# Designing a minibinder against the helical face of a fungal LYR protein

A tyrosine sits midway along one helix of the target, with a patch of leucine and valine to one side and a run of lysine, histidine and arginine to the other. The target is a Complex 1 LYR protein domain-containing protein from Agaricomycetes, possibly just one domain of it. Nothing here is measured: the structures are predictions, and every verdict on binding is inferred from them.

Target sequence: MASQPTRLRVLALYKELHRLGRDYDPSYNFHGKLRRMFEKNKDLTDEAEIEKAIKFGEYIKNETLALYSLRKYRHLRRMYPPNTKPDS

Starting minibinder, 94 residues: SKLSLEELKYLLEDLLFDLQQMREQIGGSEENYIYVFLKIDPNMSKEEAIKFIMKKAEETVEEIKKKLEENPEYKKKFEDLFKEYEYLKKIVNQ

Predicted structure:
């Protein structure tokens, strides 16, 4: 049985991941994988196991954000190349 | 101009997320807090999903309203979310 702060944390995490999945390559089926991950963990009651699951979800969130930042940077470099060669 | 079904679905999903968070903040319910989203069948069409999500939003709003009668200090905090609900409800019913 999760505490209210933990339940709010899980809801926020699910919302963030779900929204991130809207921009993912559809062939990957991000939302299907997200749903299966949360379904697998929906009945956890042990606080340590719940924390592990939250940490894994937070890891996925951070990796997805990093991937989006890299893709945006590479896109901008193609569209707006610098006039001079970068120093490094 | 009119929202696409995909855009409308996304707005309704965001509304439902925010309503579920509000419900948890003011006392919650006996329903598992994420089961609402797990019940969205991945094989639903966008139109079917919109109808399902709208129905769940309606149910959640009614639960929240009952709780707000007991805790009126929260009403002003969530007025904008209720306005968004009423707006999207009108769009769905067009």
């Amino acid at each position: 049985m999760a505490s209210q702060p933990t339940r709010l944390r899980v809801l926020a995490l699910y919302k963030e991941l779900h929204r991130l999945g809207r921009d993912y390559d559809p062939s990957y089926n991000f939302h299907g994988k997200l749903r299966r991950m949360f379904e697998k963990n929906k009945d956890l009651t042990d606080e340590a196991e719940i924390e592990k699951a939250i940490k894994f979800g937070e890891y996925i969130k951070n990796e997805t954000l990093a991937l989006y930042s890299l893709r945006k940077y590479r896109h901008l470099r193609r569209m707006y190349p610098p006039n001079t060669k970068p120093d490094s | 101009s009119k929202l696409s079904l995909e855009e409308l679905k996304y707005l309704l999903e965001d509304l439902l997320f925010d309503l579920q968070q509000m419900r948890e903040q003011i006392g919650g319910s006996e329903e598992n807090y994420i089961y609402v989203f797990l019940k969205i069948d991945p094989n639903m069409s966008k139109e079917e999903a919109i109808k399902f999500i709208m129905k769940k939003a309606e149910e959640t709003v009614e639960e929240i309203k009952k709780k707000l009668e007991e805790n009126p200090e929260y009403k002003k905090k969530f007025e904008d979310l209720f306005k968004e609900y009423e707006y999207l409800k009108k769009i769905v019913n067009q």

The binder lays its first helix along this face, while a loop and its second helix reach further across the site. Each design makes one substitution in the current lead, the best binder so far, and is compared with it.

## Around the target's Tyr14 and its basic neighbours

The first design changes Phe37 to Leu in the binder's second helix, where the ring rests against the target's Tyr14. This is predicted to destabilize the complex severely, and no reliable binding arrangement emerges. Leucine is still hydrophobic, so the missing ingredient is probably the reach or flat face of the ring.

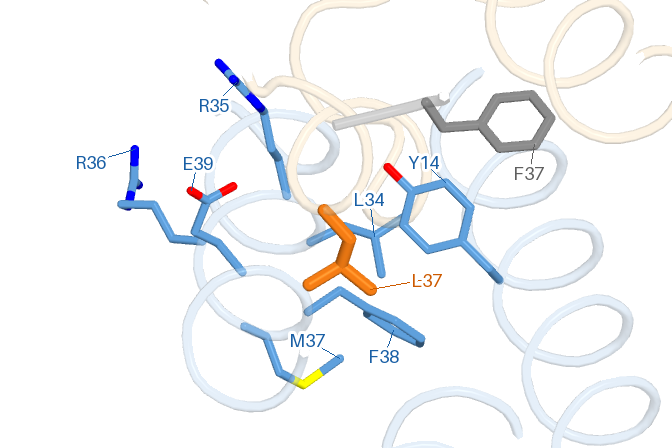
Phe37 to Leu, overlaid on the earlier pose near target Tyr14, Arg35 and Phe38, with the old side chain gray, the new one orange and target residues blue. Each close-up shows one of several predicted models, with close polar atoms joined by dashes; the discussion ignores those that don't recur across predictions.

On the binder's first helix, Asp14 forms salt bridges with the target's Arg19 and Arg22. Changing Asp14 to Lys brings a large predicted destabilization, leaving the binder's placement uncertain. A positive charge facing these arginines would be expected to turn attraction into repulsion.

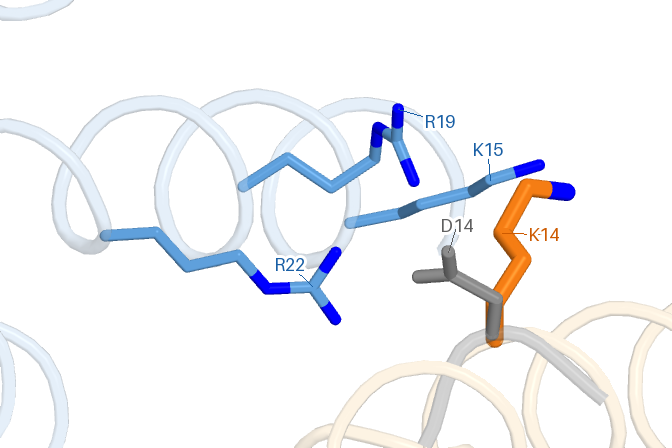
Asp14 to Lys, overlaid on the earlier pose beside target Lys15, Arg19 and Arg22.

A turn along, the binder's Phe17 lies against target Tyr14, Lys15 and His18. The substitution Phe17 to Trp is predicted to destabilize the complex. The indole keeps Lys15 and His18 and reaches Arg19, but it leaves Tyr14, and binder Glu13 stops packing against His18. The larger ring seems unable to settle where the phenyl does.

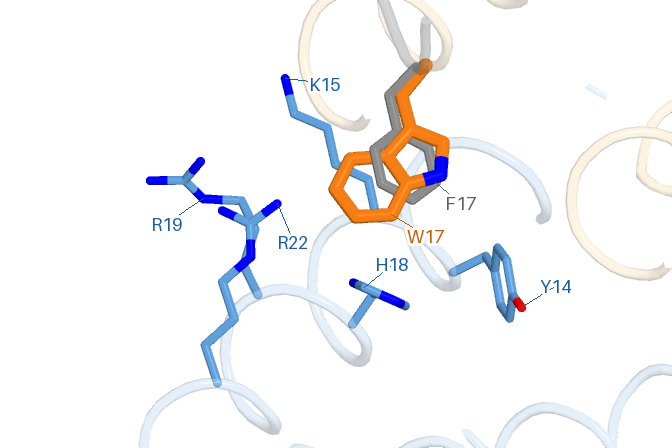
Phe17 to Trp among target Tyr14, Lys15, His18, Arg19 and Arg22.

Next comes Phe17 to Glu, which puts an acid between the same target tyrosine, lysine and histidine. The predicted destabilization is severe, and the binder finds no convincing pose. Despite the positive charge nearby, this spot probably needs a nonpolar surface against the target's rings and the carbon stem of Lys15.

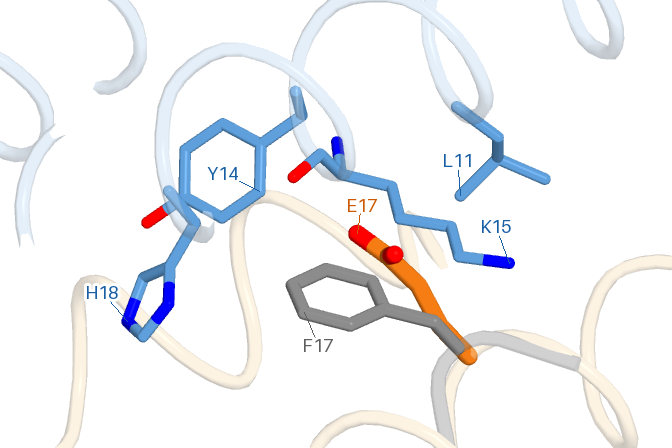
Phe17 to Glu, overlaid on the earlier pose near target Leu11, Tyr14, Lys15 and His18.

## The middle of the interface

Ile34, in the binder's second helix, only grazes target Leu11 and Phe38. With Ile34 to Asp, the complex is predicted to be less stable. The aspartate makes no lasting contact with the target, although binder Glu24 gains packing on target Gln4 and binder Ile40 a backbone hydrogen bond to target Arg35. The light contacts lost hardly explain the result; an unpaired charge in greasy surroundings may be the cost.

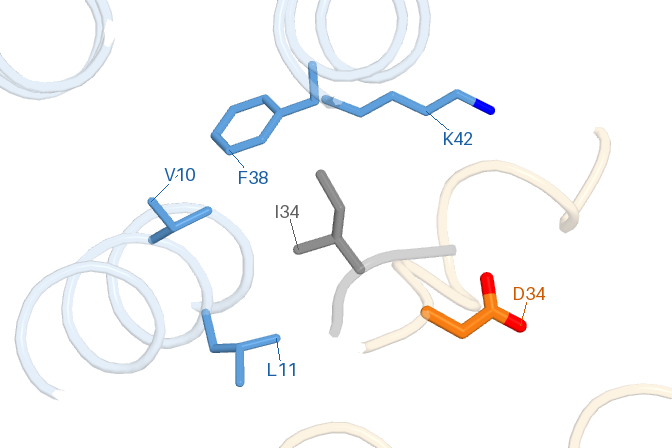
Ile34 to Asp near target Val10, Leu11, Phe38 and Lys42.

Phe17 to Tyr adds only a hydroxyl to the binder ring that meets target Tyr14, Lys15 and His18. The prediction is a destabilized complex. Tyrosine keeps all that packing and adds a hydrogen bond to His18, but binder Glu13 loses its packing on the histidine. Minor gains elsewhere do not compensate, and the contacts give no clear explanation. Perhaps a polar tip is awkward to accommodate here.

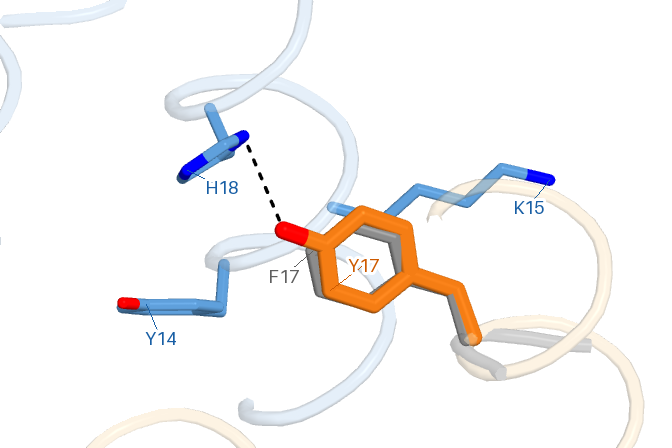
Phe17 to Tyr with target Tyr14, Lys15 and His18.

Further along the first helix, binder Gln21 leans on target Leu11. Changing Gln21 to Met is predicted to stabilize the complex, and this design becomes the current lead. Methionine covers Ala12 as well as Leu11. Elsewhere, binder Asp14 gains packing on target Arg19, while binder Leu38 slips off target Lys42. A flexible nonpolar side chain likely suits this hydrophobic patch better than an amide that must shed water.

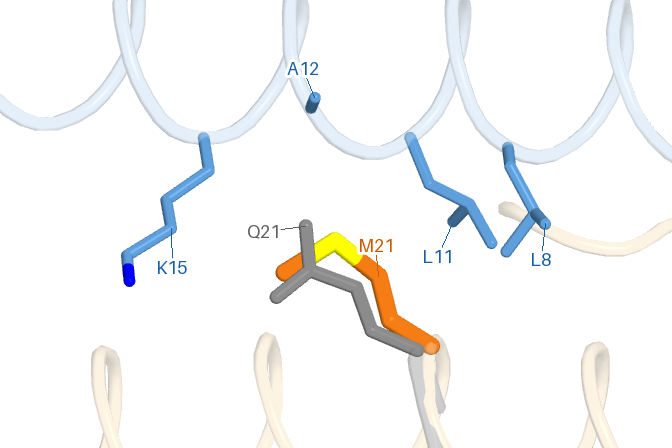
Gln21 to Met beside target Leu8, Leu11, Ala12 and Lys15.

With Met21 carried forward, Phe17 to Gln replaces the ring against target Tyr14, Lys15 and His18 with a neutral amide. The complex is predicted to lose stability. Glutamine holds on to Tyr14 and Lys15 but not His18, and extra contacts from the binder's second helix do not make up for it. Taken together, the variants suggest that this position prefers the size and nonpolar character of a plain phenyl ring.

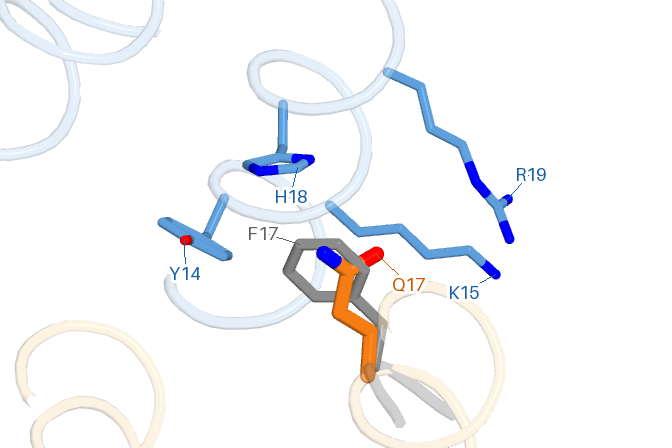
Phe17 to Gln with target Tyr14, Lys15, His18 and Arg19.

## The loop and the first helix

The binder's loop presses Tyr33 against target Arg7, Val10 and Leu11. Tyr33 to Asp is predicted to destabilize the complex sharply. The binder shifts to a different pose, in which the aspartate forms a salt bridge with Arg7 and a hydrogen bond to Gln4 but no longer covers Val10 or Leu11. Those polar bonds apparently cannot replace a broad ring seated on the hydrophobic patch.

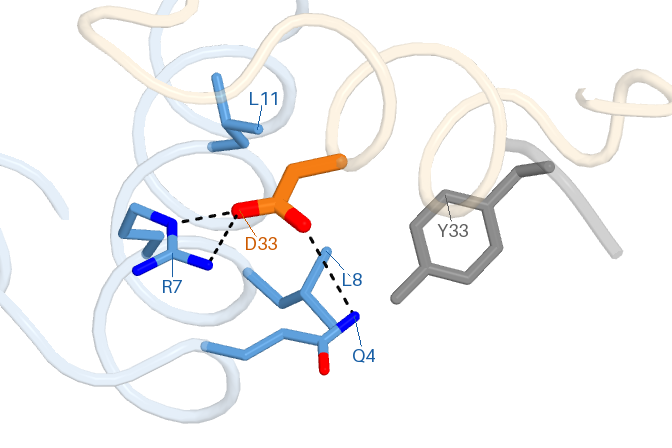
Tyr33 to Asp, with the old binder overlaid on the new pose, near target Gln4, Arg7, Leu8 and Leu11.

At the other end of the site, binder Tyr10 packs against target Arg22 and shares with it a hydrogen bond involving the backbone. Tyr10 to Leu causes a large predicted loss of complex stability. Both interactions with Arg22 survive, so the direct contacts explain little. Binder Glu13 and Asp14 do lose packing on target His18 and Arg19, respectively, which hints that a ring helps seat this end of the helix.

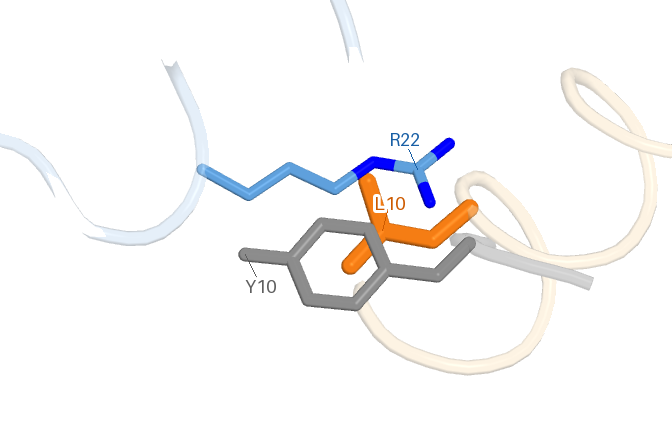
Tyr10 to Leu beside target Arg22.

Asp14 to Tyr removes the binder carboxylate that pairs with target Arg19 and Arg22. A much less stable complex is predicted. The new ring lies against target Lys15 and Arg19, but the salt bridges are gone, and binder Tyr10 and Glu13 lose their polar links to Arg22. Since a neutral ring and a lysine both fare badly, the negative charge itself probably matters.

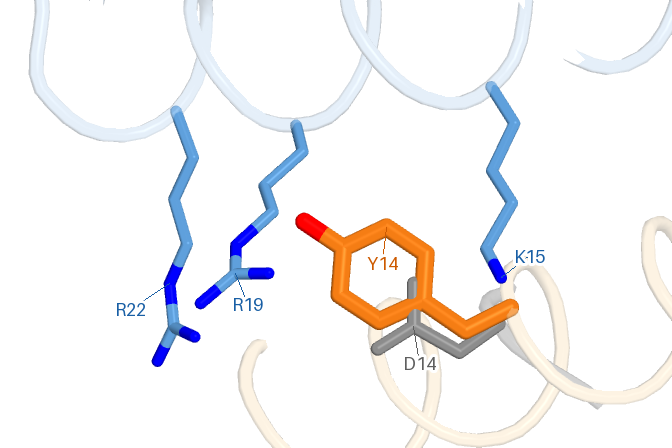
Asp14 to Tyr among target Lys15, Arg19 and Arg22.

Binder Gln20 just brushes target Leu11. Gln20 to Glu leaves the predicted stability of the complex essentially unchanged, and the current lead stays. Glutamate makes the same glancing contact, presumably keeping its charge in solvent.

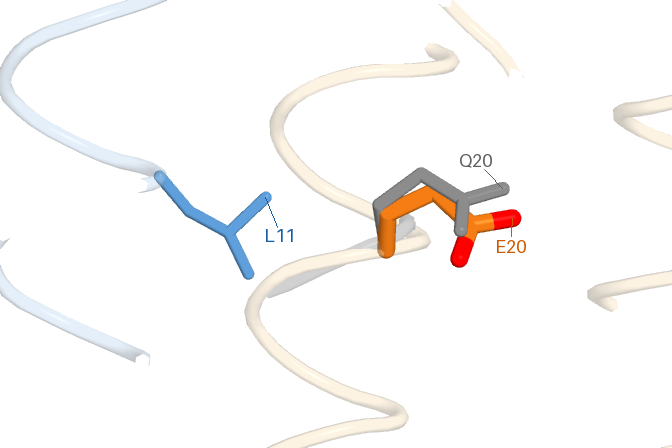
Gln20 to Glu near target Leu11.

Back in the loop, Tyr33 to Met offers target Arg7, Val10 and Leu11 a flexible nonpolar chain in place of the binder's ring. The substitution is predicted to destabilize the complex greatly, with no dependable pose to inspect. Alongside the aspartate result, this suggests that the position needs tyrosine's broad, rigid shape, and that hydrophobicity alone is not enough.

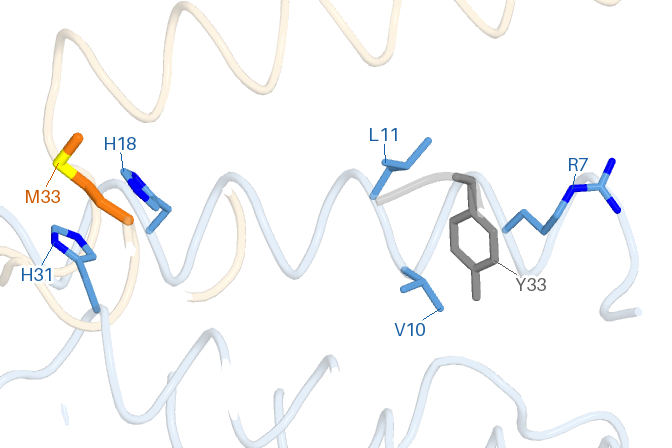
Tyr33 to Met, overlaid on the earlier pose near target Arg7, Val10 and Leu11.

## The flanks and the second helix

Tyr10 to Phe takes the hydroxyl off the binder ring that sits on target Arg22. The complex is predicted to gain stability, making this the current lead, with both Phe10 and Met21. The phenyl ring spreads across target His18, Arg19 and Arg22. Binder Glu13 gains a hydrogen bond to His18, and binder Gln20 and Met21 gain packing on target Leu11 and Leu8, respectively. In exchange, Arg22 loses its backbone hydrogen bond and its salt bridges to Glu13 and Asp14. Without the hydroxyl, the ring can probably nestle further among these side chains, offering a flat face that leucine lacks.

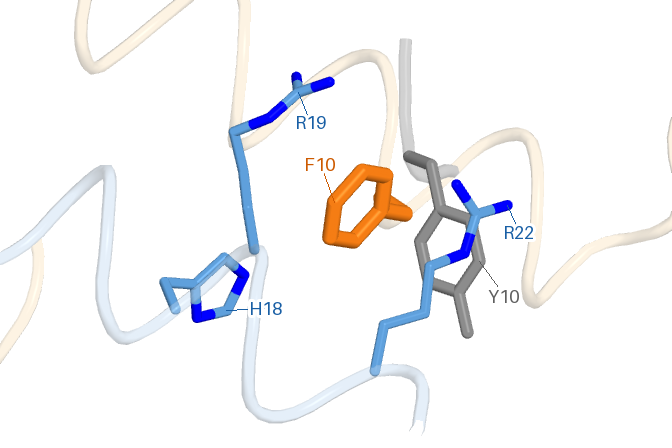
Tyr10 to Phe with target His18, Arg19 and Arg22.

On the opposite flank, binder Gln25 rests on target Leu8. Shortening it, Gln25 to Asn, is predicted to destabilize the complex. Asparagine still reaches Leu8, but binder Ile34 loses target Val10, and binder Tyr35 loses its hydrogen bond to the backbone of target Lys42. The local contacts do not account for this; asparagine's weaker preference for helices may unsettle the segment that follows.

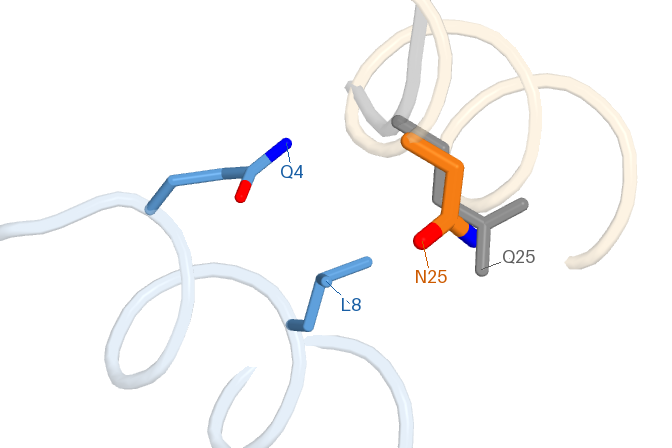
Gln25 to Asn near target Gln4 and Leu8.

Phe37 to Leu now returns in the binder carrying Phe10 and Met21, where the ring still meets target Tyr14. Once more the predicted destabilization is large, and the binder cannot be placed with confidence. The gains along the first helix do not seem to lessen the need for this aromatic contact.

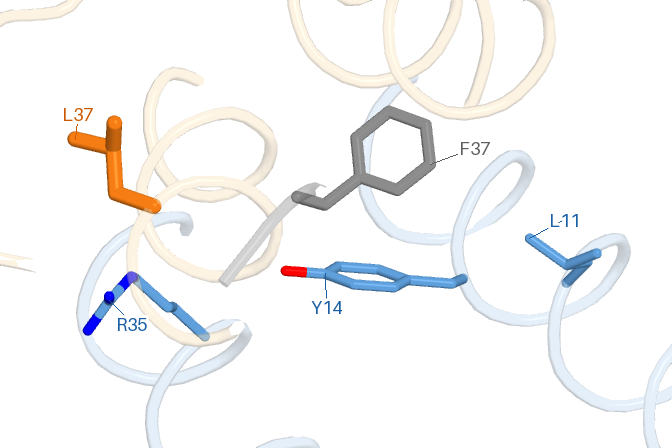
Phe37 to Leu, overlaid on the earlier pose near target Leu11, Tyr14 and Arg35.

## What this target wants

The best design overall combines Gln21 to Met and Tyr10 to Phe. It is predicted to form a far more stable complex than the starting binder, with a confidently modelled interface.

Final sequence: SKLSLEELKFLLEDLLFDLQMMREQIGGSEENYIYVFLKIDPNMSKEEAIKFIMKKAEETVEEIKKKLEENPEYKKKFEDLFKEYEYLKKIVNQ

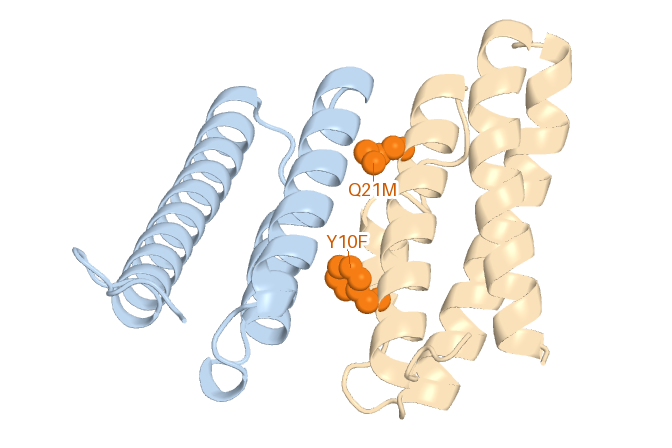
The whole final complex, with the target pale blue, the binder pale orange and the side chains that differ from the start as orange spheres.

The predictions favor aromatic rings at the heart of the interface and at both ends. Binder Phe17 and Phe37 meet the target's Tyr14, binder Tyr33 covers target Arg7, Val10 and Leu11, and binder Phe10 lies across target His18, Arg19 and Arg22. At binder positions 10 and 17, plain phenylalanine beats every alternative tried, including tyrosine.

Facing the target's hydrophobic patch around Leu8 and Leu11, the predictions favor methionine at binder position 21, isoleucine over aspartate at 34 and glutamine over asparagine at 25. They favor an acid at binder position 14, paired with target Arg19, while position 20 accepts glutamine or glutamate. Binder Asp18 and Glu24 form salt bridges with target Lys15 and Arg7, and binder Leu38 packs around target Phe38, though no substitution tests these.

The predictions argue against swapping the rings for aliphatic or polar side chains, enlarging Phe17 or giving up the charge of Asp14. Although this target face is rich in basic residues, they also disfavor acids at binder positions 17, 33 and 34, where close nonpolar packing appears to count for more than charge.